Reading a Binder Against a Bacterial Ferredoxin-Fold Surface

The target is an AtuA-like ferredoxin-fold domain-containing protein from Bacteria, and the binder is a 66-residue minibinder that lays two helices across it. The site poses a mixed chemical problem. Most of it is the face of a sheet, where greasy side chains sit among threonines, basic residues and acids, and a loop rich in leucine, proline and asparagine borders it. A good binder must cover the greasy parts without stranding the polar ones. Structures and outcomes alike are computed, not measured at the bench.

Target sequence: MRIKLYDIAHSRAGDKGNTLTLSLIPYSAEDYPLLCARVTAEAVSHHLQDIVAGEITRYELPNLPALQFVCQQALTGGVTTSLTMDTHGKSLSYALLEMWVETEVNGQGAMDNG
Starting binder sequence: MSEEEEKSSSEEIKKKVKKQLEDVEKEVAKKAEDDDDDEESIEFMLEILEDAVQDAIEIVLERAEQ

Structure prediction before any mutation:
Amino acid sequence: MRIKLYDIAHSRAGDKGNTLTLSLIPYSAEDYPLLCARVTAEAVSHHLQDIVAGEITRYELPNLPALQFVCQQALTGGVTTSLTMDTHGKSLSYALLEMWVETEVNGQGAMDNG
Amino acid sequence: MSEEEEKSSSEEIKKKVKKQLEDVEKEVAKKAEDDDDDEESIEFMLEILEDAVQDAIEIVLERAEQ
Repeated sequence: MRIKLYDIAHSRAGDKGNTLTLSLIPYSAEDYPLLCARVTAEAVSHHLQDIVAGEITRYELPNLPALQFVCQQALTGGVTTSLTMDTHGKSLSYALLEMWVETEVNGQGAMDNG
Repeated sequence: MSEEEEKSSSEEIKKKVKKQLEDVEKEVAKKAEDDDDDEESIEFMLEILEDAVQDAIEIVLERAEQ
């Protein structure tokens, strides 16, 4: 079963030069392990590949809990020459929250359609 | 009386996250050293990370007040 991130988490975005940051904060701490398992730097990089040209690094903050993503060189042409992100972070955080995540690792056999 | 509990809880979260941030900053600096990044680039990355973590702390504290 797949859900969108906006169902279980909040995201905020920030920018500094060509680098963007994305916070991903679960509404419930119970969902933090799911976010860790599914929302990897690789998954985020693939999901945002049309927006982020550089490396995405994930940092874990389990004491919040939250995940932080640092996206280097976030725009192909650089932030200084582009208007593709008019609000510079709102669009990116909304784009992240549209990501689909699988809620169960064993959903293929455990789904009950009875 | 709930003021004292809120202050203690808030400081506890900040302390724990600040310690985590220190560990993450060490990893960023080590990776940057291995990649031959200059000190200015490293400091920029650390500043970005600190700002993002501070924003996340504020979100969590707002929820704790609820």

In the starting model, helix 1 of the binder runs along target residues Y59, L61, P62, N63 and L64, and its K31 forms a salt bridge with the target's E55. Helix 2 covers K16, T21, I25, Y27 and V70 of the target, and its D55 pairs with R12. Each design below changes the template, meaning the best design so far.

1. Problem: In helix 2, the binder's D55 forms a salt bridge with the target's R12. Does the substitution D55->Q leave the predicted affinity of the binder intact?
Solution: Yes, predicted affinity is about intact, and the template stays as it was. Q55 only grazes R12. Glutamine is polar but uncharged, so the salt bridge is gone; the flat result suggests that this pairing carries little weight in this template.

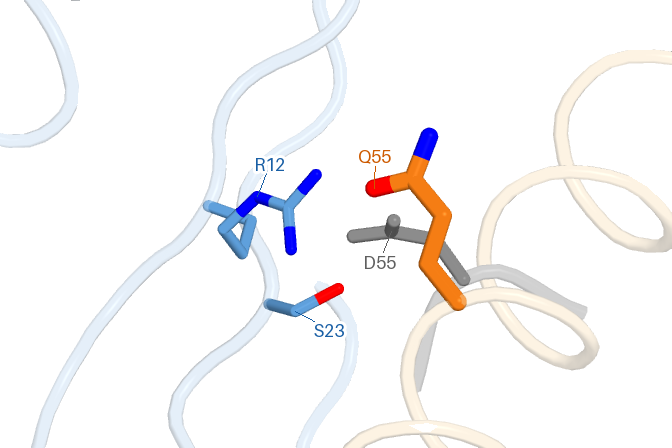
Close-up of D55->Q with target residues R12 and S23; the old side chain is gray, the new one orange and the target's residues blue. Throughout, dashed lines are the polar contacts of just the one model drawn; the text goes by what most predictions agree on, which may be fewer bonds.

2. Problem: Further along helix 2, the binder's I59 rests against the target's I25. Is I59->W expected to increase the affinity of the binder for the target?
Solution: Yes, an increase is expected, and W59 joins the template. The pose shifts, and W59 now lies against H10, R12, I25 and Y27 of the target, with a hydrogen bond to H10. The binder's R63 also gains a hydrogen bond to the backbone of Y27. A likely reason is size: the broad aromatic side chain covers far more of this mixed patch than isoleucine does.

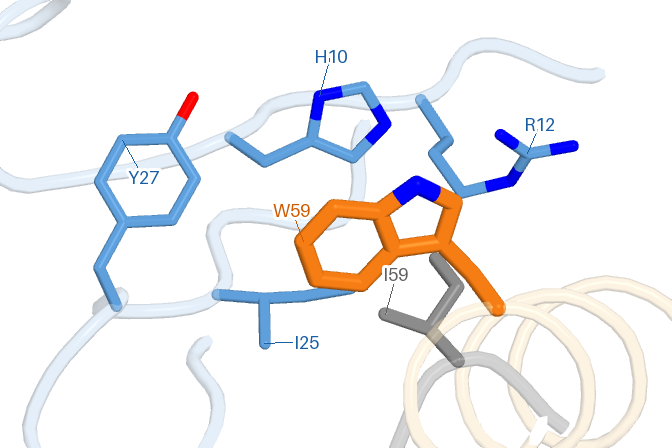
Close-up of I59->W with target residues H10, R12, I25 and Y27.

3. Problem: Two substitutions come together in helix 2, F44->L and V60->N. F44 covers the target's K16, and V60 sits on the target's L64. Is the pair harmful or helpful?
Solution: Harmful, by prediction, so the template is kept. L44 still touches K16, but N60 only brushes L64 and P65. The pose shifts, and three other contacts disappear: I48 with T19, A52 with T21, and the hydrogen bond from W59 to H10. A polar amide is probably a poor partner for leucine, though the two changes cannot be judged separately.

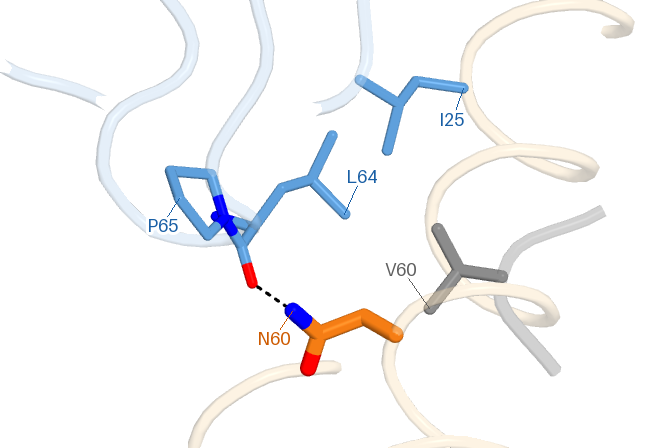
Close-up of V60->N with target residues I25, L64 and P65.

4. Problem: The binder's A56, in helix 2, lightly touches S23, I25 and L64 of the target. Give a verdict on the predicted effect of A56->S: tighter, looser, or same binding?
Solution: About the same, so the template does not change. S56 forms a hydrogen bond to the target's S23. The small hydroxyl seems to be accommodated, but whatever the new bond gives may be offset by the water both serines give up.

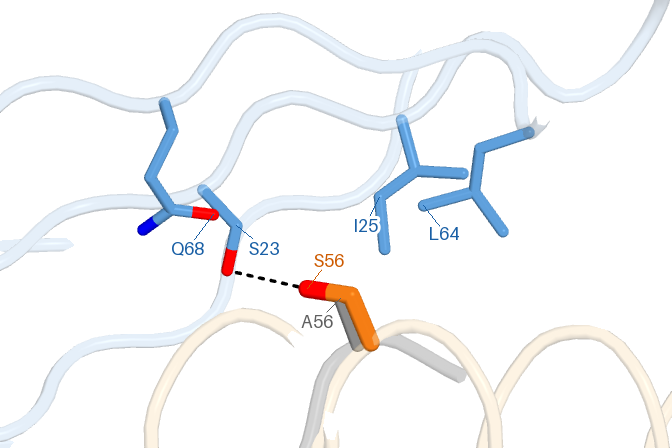
Close-up of A56->S with target residues S23, I25, L64 and Q68.

5. Problem: I'm planning to introduce Q20->D in helix 1, where Q20 lies against L61 and P62 of the target's loop. What happens to predicted binding?
Solution: Predicted binding increases, and D20 is carried forward. It keeps L61 and P62, reaches N63, and forms hydrogen bonds to both the side chain and the backbone of N63. The likely reason is polarity: a compact, charged acid is a strong hydrogen-bonding partner for this polar stretch of loop.

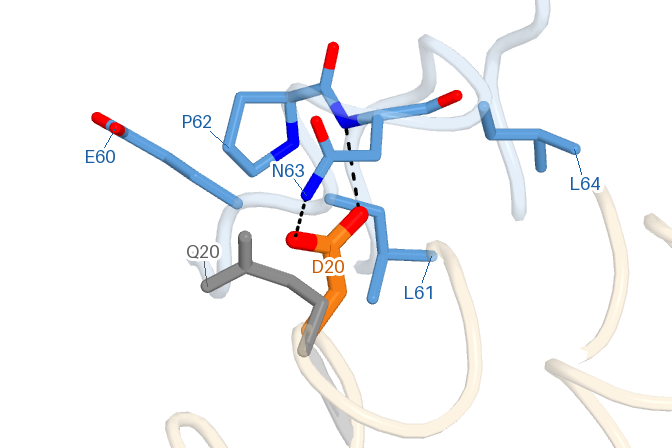
Close-up of Q20->D with target residues E60, L61, P62, N63 and L64.

6. Problem: In helix 2, I48 nestles among K16, T19 and T21 of the target, while V60 covers L64. The next design makes I48->F and V60->Y together. Does the pair help or hurt predicted binding?
Solution: It hurts, by a large margin, and the template stands. Yet F48 keeps all three partners and adds D15, and Y60 still covers L64. The visible loss is elsewhere: R63 no longer hydrogen-bonds to the backbone of Y27. These contacts do not account for so large a drop; two bigger rings may simply crowd the interface, and neither can be blamed alone.

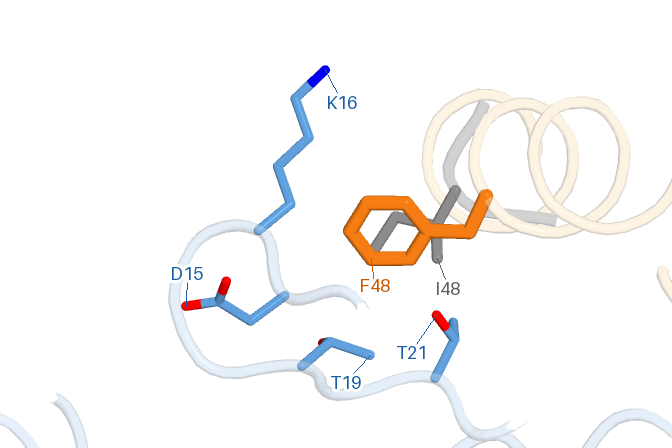
Close-up of I48->F with target residues D15, K16, T19 and T21.

7. Problem: The binder's F44 covers the target's K16, and its A52 sits on T21. Does replacing both with methionine, F44->M and A52->M, leave predicted affinity intact?
Solution: No, predicted affinity drops, and the template is retained. M44 has no lasting contact with the target, while M52 touches A13 and T21. One plausible cost is the lost aromatic face beside the positively charged K16, but the longer side chain at 52 could matter as much.

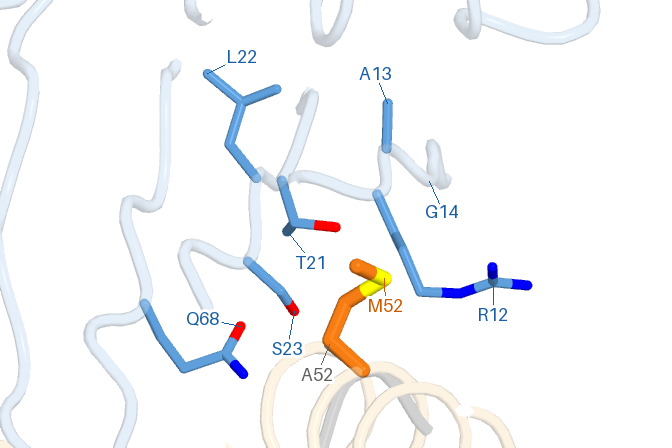
Close-up of A52->M with target residues R12, A13, G14, T21, L22, S23 and Q68.

8. Problem: M45, in helix 2, lies on the target's V70. Is M45->I expected to increase the affinity of the binder for the target?
Solution: No; almost no change is expected, and M45 stays in the template. I45 only skims V70. Both side chains are greasy, which may be why the exchange costs so little here.

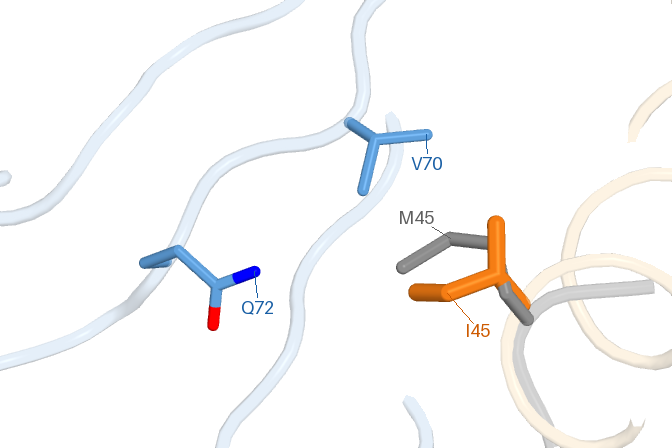
Close-up of M45->I with target residues V70 and Q72.

9. Problem: D55 returns, now in a template that carries W59. It lies against the target's R12 and forms a salt bridge with it. D55->E keeps the negative charge but lengthens the side chain. Is it harmful or helpful?
Solution: Harmful, by prediction, so D55 is kept. E55 scarcely meets R12 and the salt bridge is lost, as are the contacts of A52 with T21 and W59 with R12. Charge alone does not seem to be enough; the extra length probably suits this spot less well.

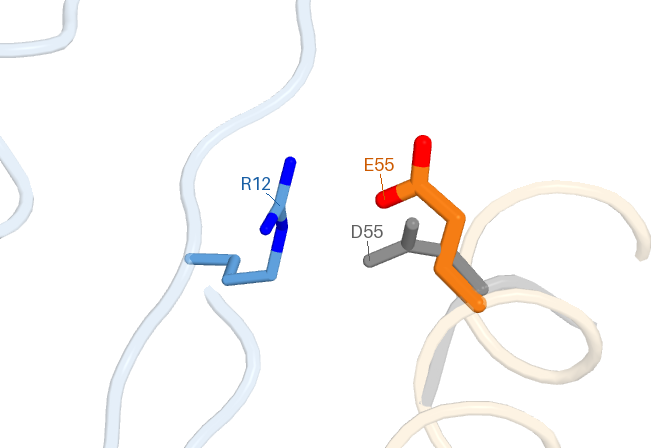
Close-up of D55->E with target residue R12.

10. Problem: In helix 2, W59 touches H10, R12, I25 and Y27 of the target and hydrogen-bonds to H10. R63 rests on Y27 and hydrogen-bonds to its backbone. Give a verdict on the predicted effect of W59->S with R63->H: tighter, looser, or same binding?
Solution: Looser, so neither change is kept. S59 and H63 both lack a lasting target contact. The pose shifts, and helix 1 loses E27 against Y59 and the salt bridge between K31 and the target's E55; D35 also moves away from E55, a negative charge like its own. Serine is far too small to replace tryptophan's coverage, but the share owed to H63 is unknown.

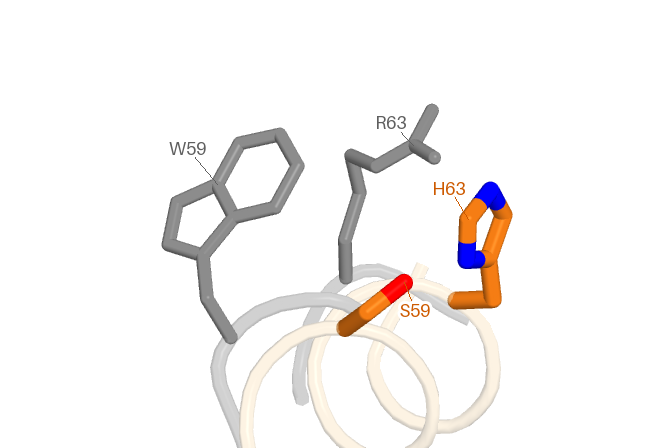
Close-up of W59->S and R63->H, with the old binder laid onto the new pose and no target residue close enough to be drawn.

11. Problem: I'm planning to introduce W59->Y, which swaps one aromatic residue for another. W59 still has its four target neighbors, H10, R12, I25 and Y27, and its hydrogen bond to H10. What happens to predicted binding?
Solution: Predicted binding decreases, and W59 remains in the template. The binder takes up a different pose in which Y59 has no settled target contact. Tyrosine is aromatic and polar but smaller, so tryptophan's larger surface may be what holds this pose in place.

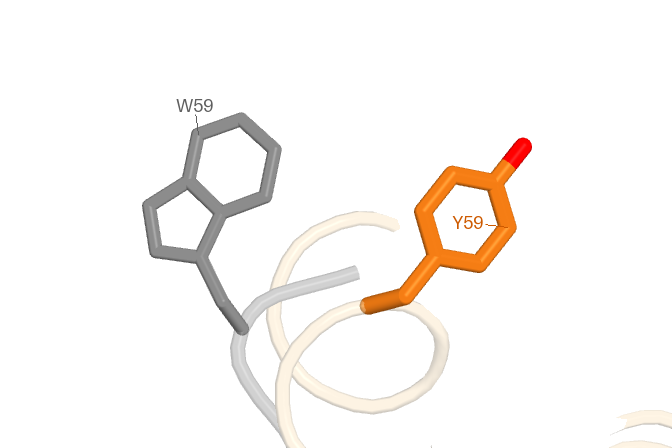
Close-up of W59->Y, with the old binder laid onto the new pose and no target residue close enough to be drawn.

12. Problem: Two isoleucines become leucines: I13->L in helix 1, where I13 has no steady target contact, and I48->L in helix 2, where I48 touches K16, T19 and T21 of the target. Does the pair help or hurt predicted binding?
Solution: It helps, and both leucines enter the template. L13 now reaches the target's L64, and L48 keeps its three neighbors while adding D15. Leucine is as greasy as isoleucine but branches further out, which may let it reach these partners. The gain belongs to the pair, since neither change is tested alone.

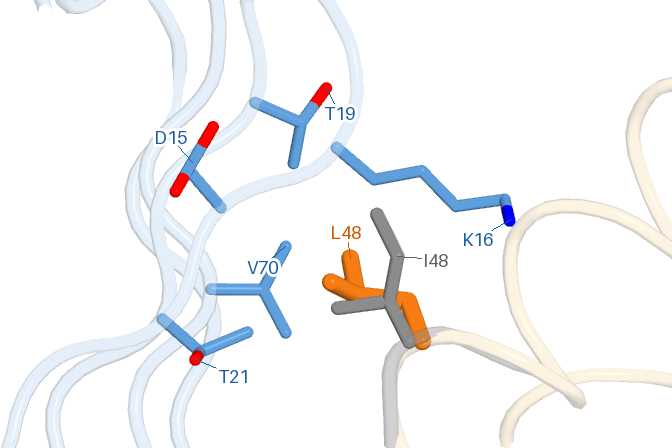
Close-up of I48->L with target residues D15, K16, T19, T21 and V70.

13. Problem: A52, in helix 2, sits on the target's T21. Does A52->S leave the predicted affinity of the binder intact?
Solution: No, predicted affinity drops, and A52 stays. This happens even though S52 gains hydrogen bonds to T21 and Q68, and the neighboring V53 gains contact with Q68. The contacts alone do not explain the loss; one possibility is that the hydroxyl pays more in lost water than it earns.

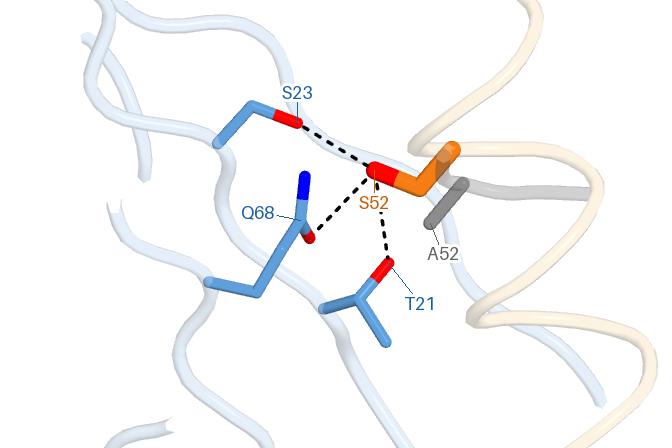
Close-up of A52->S with target residues T21, S23 and Q68.

14. Problem: E12->R in helix 1 is combined with A56->S in helix 2. E12 has no steady target contact, and A56 lightly touches S23, I25 and L64. Is the pair expected to increase the affinity of the binder for the target?
Solution: No; practically no change is expected, and the template is untouched. R12 of the binder still finds no target partner, while S56 hydrogen-bonds to S23. D20 gains a hydrogen bond to the backbone of L64, and D35 no longer sits near the like-charged E55. A residue that meets nothing before or after, like the one at 12, probably has little direct influence.

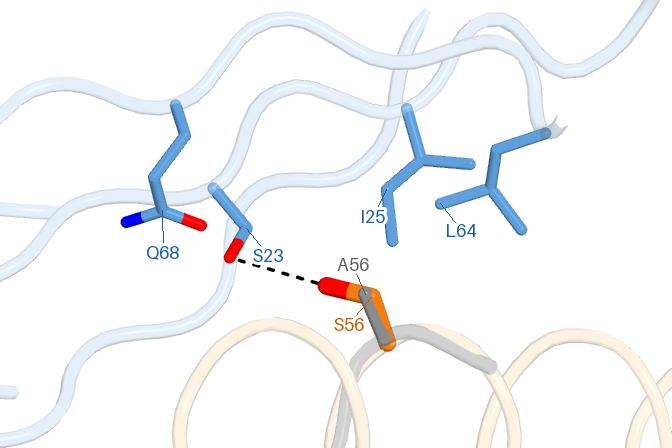
Close-up of A56->S with target residues S23, I25, L64 and Q68.

15. Problem: In helix 2, A52->V is joined by I57->A. A52 sits on T21 of the target, and I57 just reaches L64. Is the pair harmful or helpful?
Solution: Harmful, by prediction, so the template is kept. V52 touches both T21 and Q68, and A57 still just reaches L64. D20 gains a hydrogen bond to the backbone of L64 and A56 meets I25, but L13 and V17 both lose L64, and D20 loses P62. The bulkier valine may nudge helix 1 away from the loop, although the change at 57 could contribute.

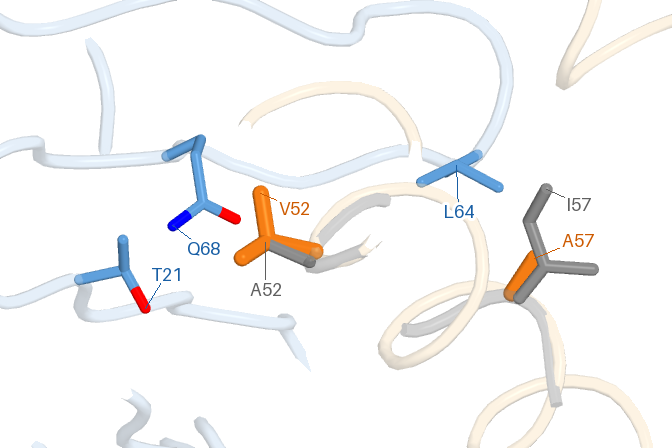
Close-up of A52->V and I57->A with target residues T21, L64 and Q68.

16. Problem: M45->I is tried again, this time in a template with L13 and L48. M45 still lies on the target's V70. Give a verdict on the predicted effect: tighter, looser, or same binding?
Solution: Much looser, and M45 is kept. The pose is different, with I45 against I25 instead of V70. The same substitution is nearly neutral in the earlier template, so its effect depends on its surroundings. Flexible methionine may adapt to the new leucines better than stiffer isoleucine, but the contacts do not settle this.

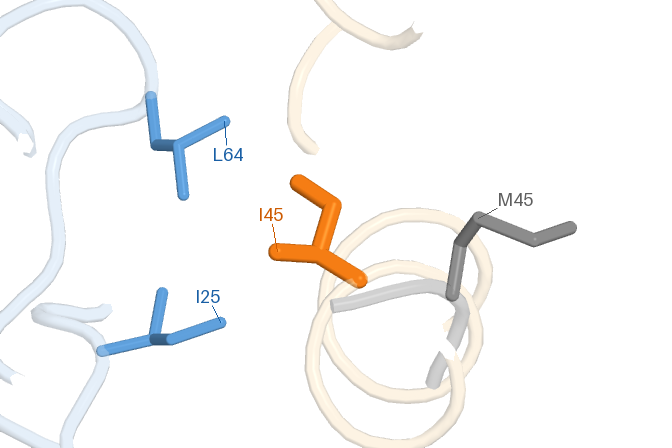
Close-up of M45->I, with the old binder laid onto the new pose and target residues I25 and L64.

17. Problem: I'm planning to introduce A52->G and D55->E together in helix 2. A52 sits on T21 of the target; D55 touches R12 and forms a salt bridge with it. What happens to predicted binding?
Solution: Predicted binding decreases sharply, and the template stays. G52 leaves T21 and merely grazes Q68. E55 keeps the salt bridge but not the closer packing. L49 gains Q68 and A56 gains I25, while W59 loses R12 and V60 loses L64. Glycine has no side chain and tends to loosen a helix, a likely part of the cost, though the two changes remain entangled.

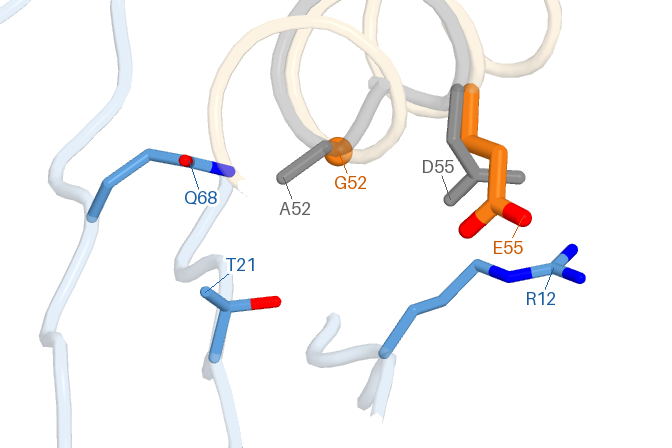
Close-up of D55->E and A52->G with target residues R12, T21 and Q68.

18. Problem: V28, in helix 1, lies against the target's Y59. Does V28->W help or hurt predicted binding?
Solution: It hurts, and badly, so V28 remains. W28 makes only slight contact with Y59 and Q72. A56 gains I25, but K31 loses T57 and L49 loses V70; D35 also moves away from E55. Tryptophan is probably too large for the space that valine fills.

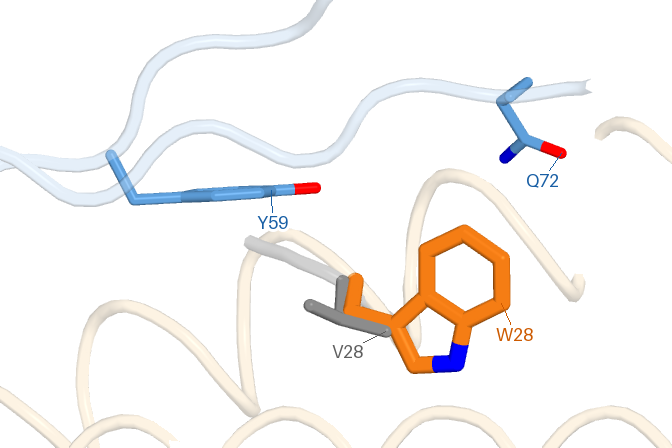
Close-up of V28->W with target residues Y59 and Q72.

19. Problem: M45->I is now paired with W59->F. M45 lies on the target's V70, and W59 touches H10, R12, I25 and Y27, with a hydrogen bond to H10. Does the pair leave predicted affinity intact?
Solution: No, predicted affinity drops sharply, and neither change is adopted. The pose shifts: I45 turns to I25, and F59 has no steady target contact. L13 loses L64, L48 loses T19, and L49 loses Y59. Phenylalanine is smaller than tryptophan and cannot hydrogen-bond through its side chain, but M45->I is already very costly alone in this template, so the blame is shared.

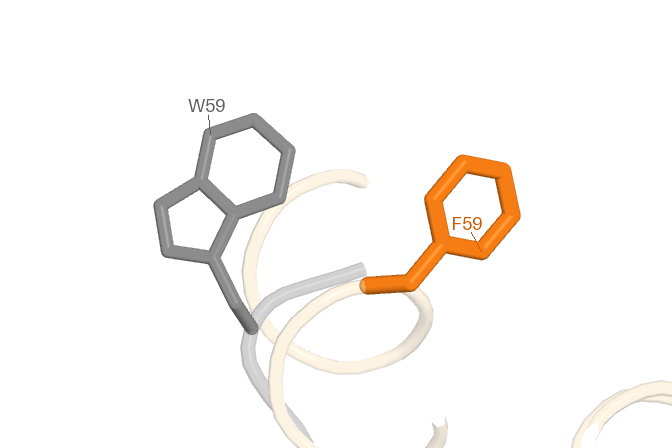
Close-up of W59->F, with the old binder laid onto the new pose and no target residue close enough to be drawn.

The best design is therefore the template set in the twelfth problem. It differs from the start by I13->L, Q20->D, I48->L and I59->W, and it is predicted to bind far better than the start.

Final binder sequence: MSEEEEKSSSEELKKKVKKDLEDVEKEVAKKAEDDDDDEESIEFMLELLEDAVQDAIEWVLERAEQ

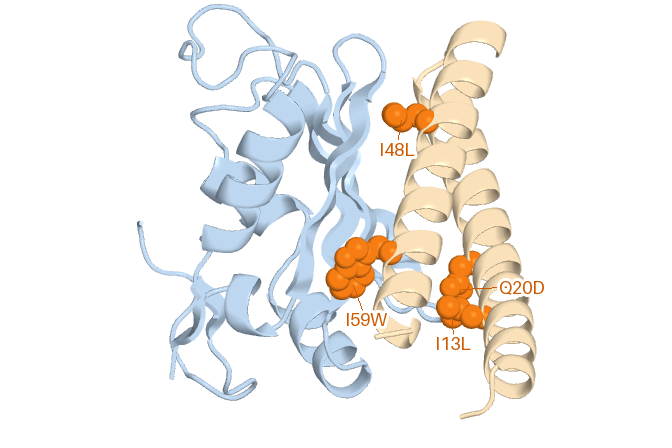
The whole final complex, with the target in pale blue, the binder in pale orange, and the side chains that differ from the start as orange spheres.

What does this target want from a binder? The predictions favor a large aromatic anchor at binder position 59, set among H10, R12, I25 and Y27. Tryptophan does best there; tyrosine alone is worse, and serine and phenylalanine fare poorly in combinations. At position 20, facing L61, P62 and N63, they favor a short acid that can hydrogen-bond to the loop.

Around these, the interface wants greasy side chains of fitted size. Leucines at 13 and 48 are favored as a pair. Valine suits 28, where tryptophan is far too much. Methionine at 45 is the safer choice, since isoleucine is tolerated in one template and costly in a later one. Phenylalanine at 44 and valine at 60 also look worth keeping, though their replacements are tested only alongside other changes.

Position 52 wants alanine: serine alone is worse, and glycine, valine and methionine all appear in weakened pairs. Position 56 is more forgiving and accepts serine. At 55, aspartate is favored over the longer glutamate beside R12; glutamine is nearly neutral in the starting template but is never tried next to W59.

The things to avoid are extra bulk where helix and sheet already fit closely, small or poorly matched replacements for the tryptophan, and the assumption that a new hydrogen bond must pay for itself. It is also wise to retest a neutral substitution whenever the template changes.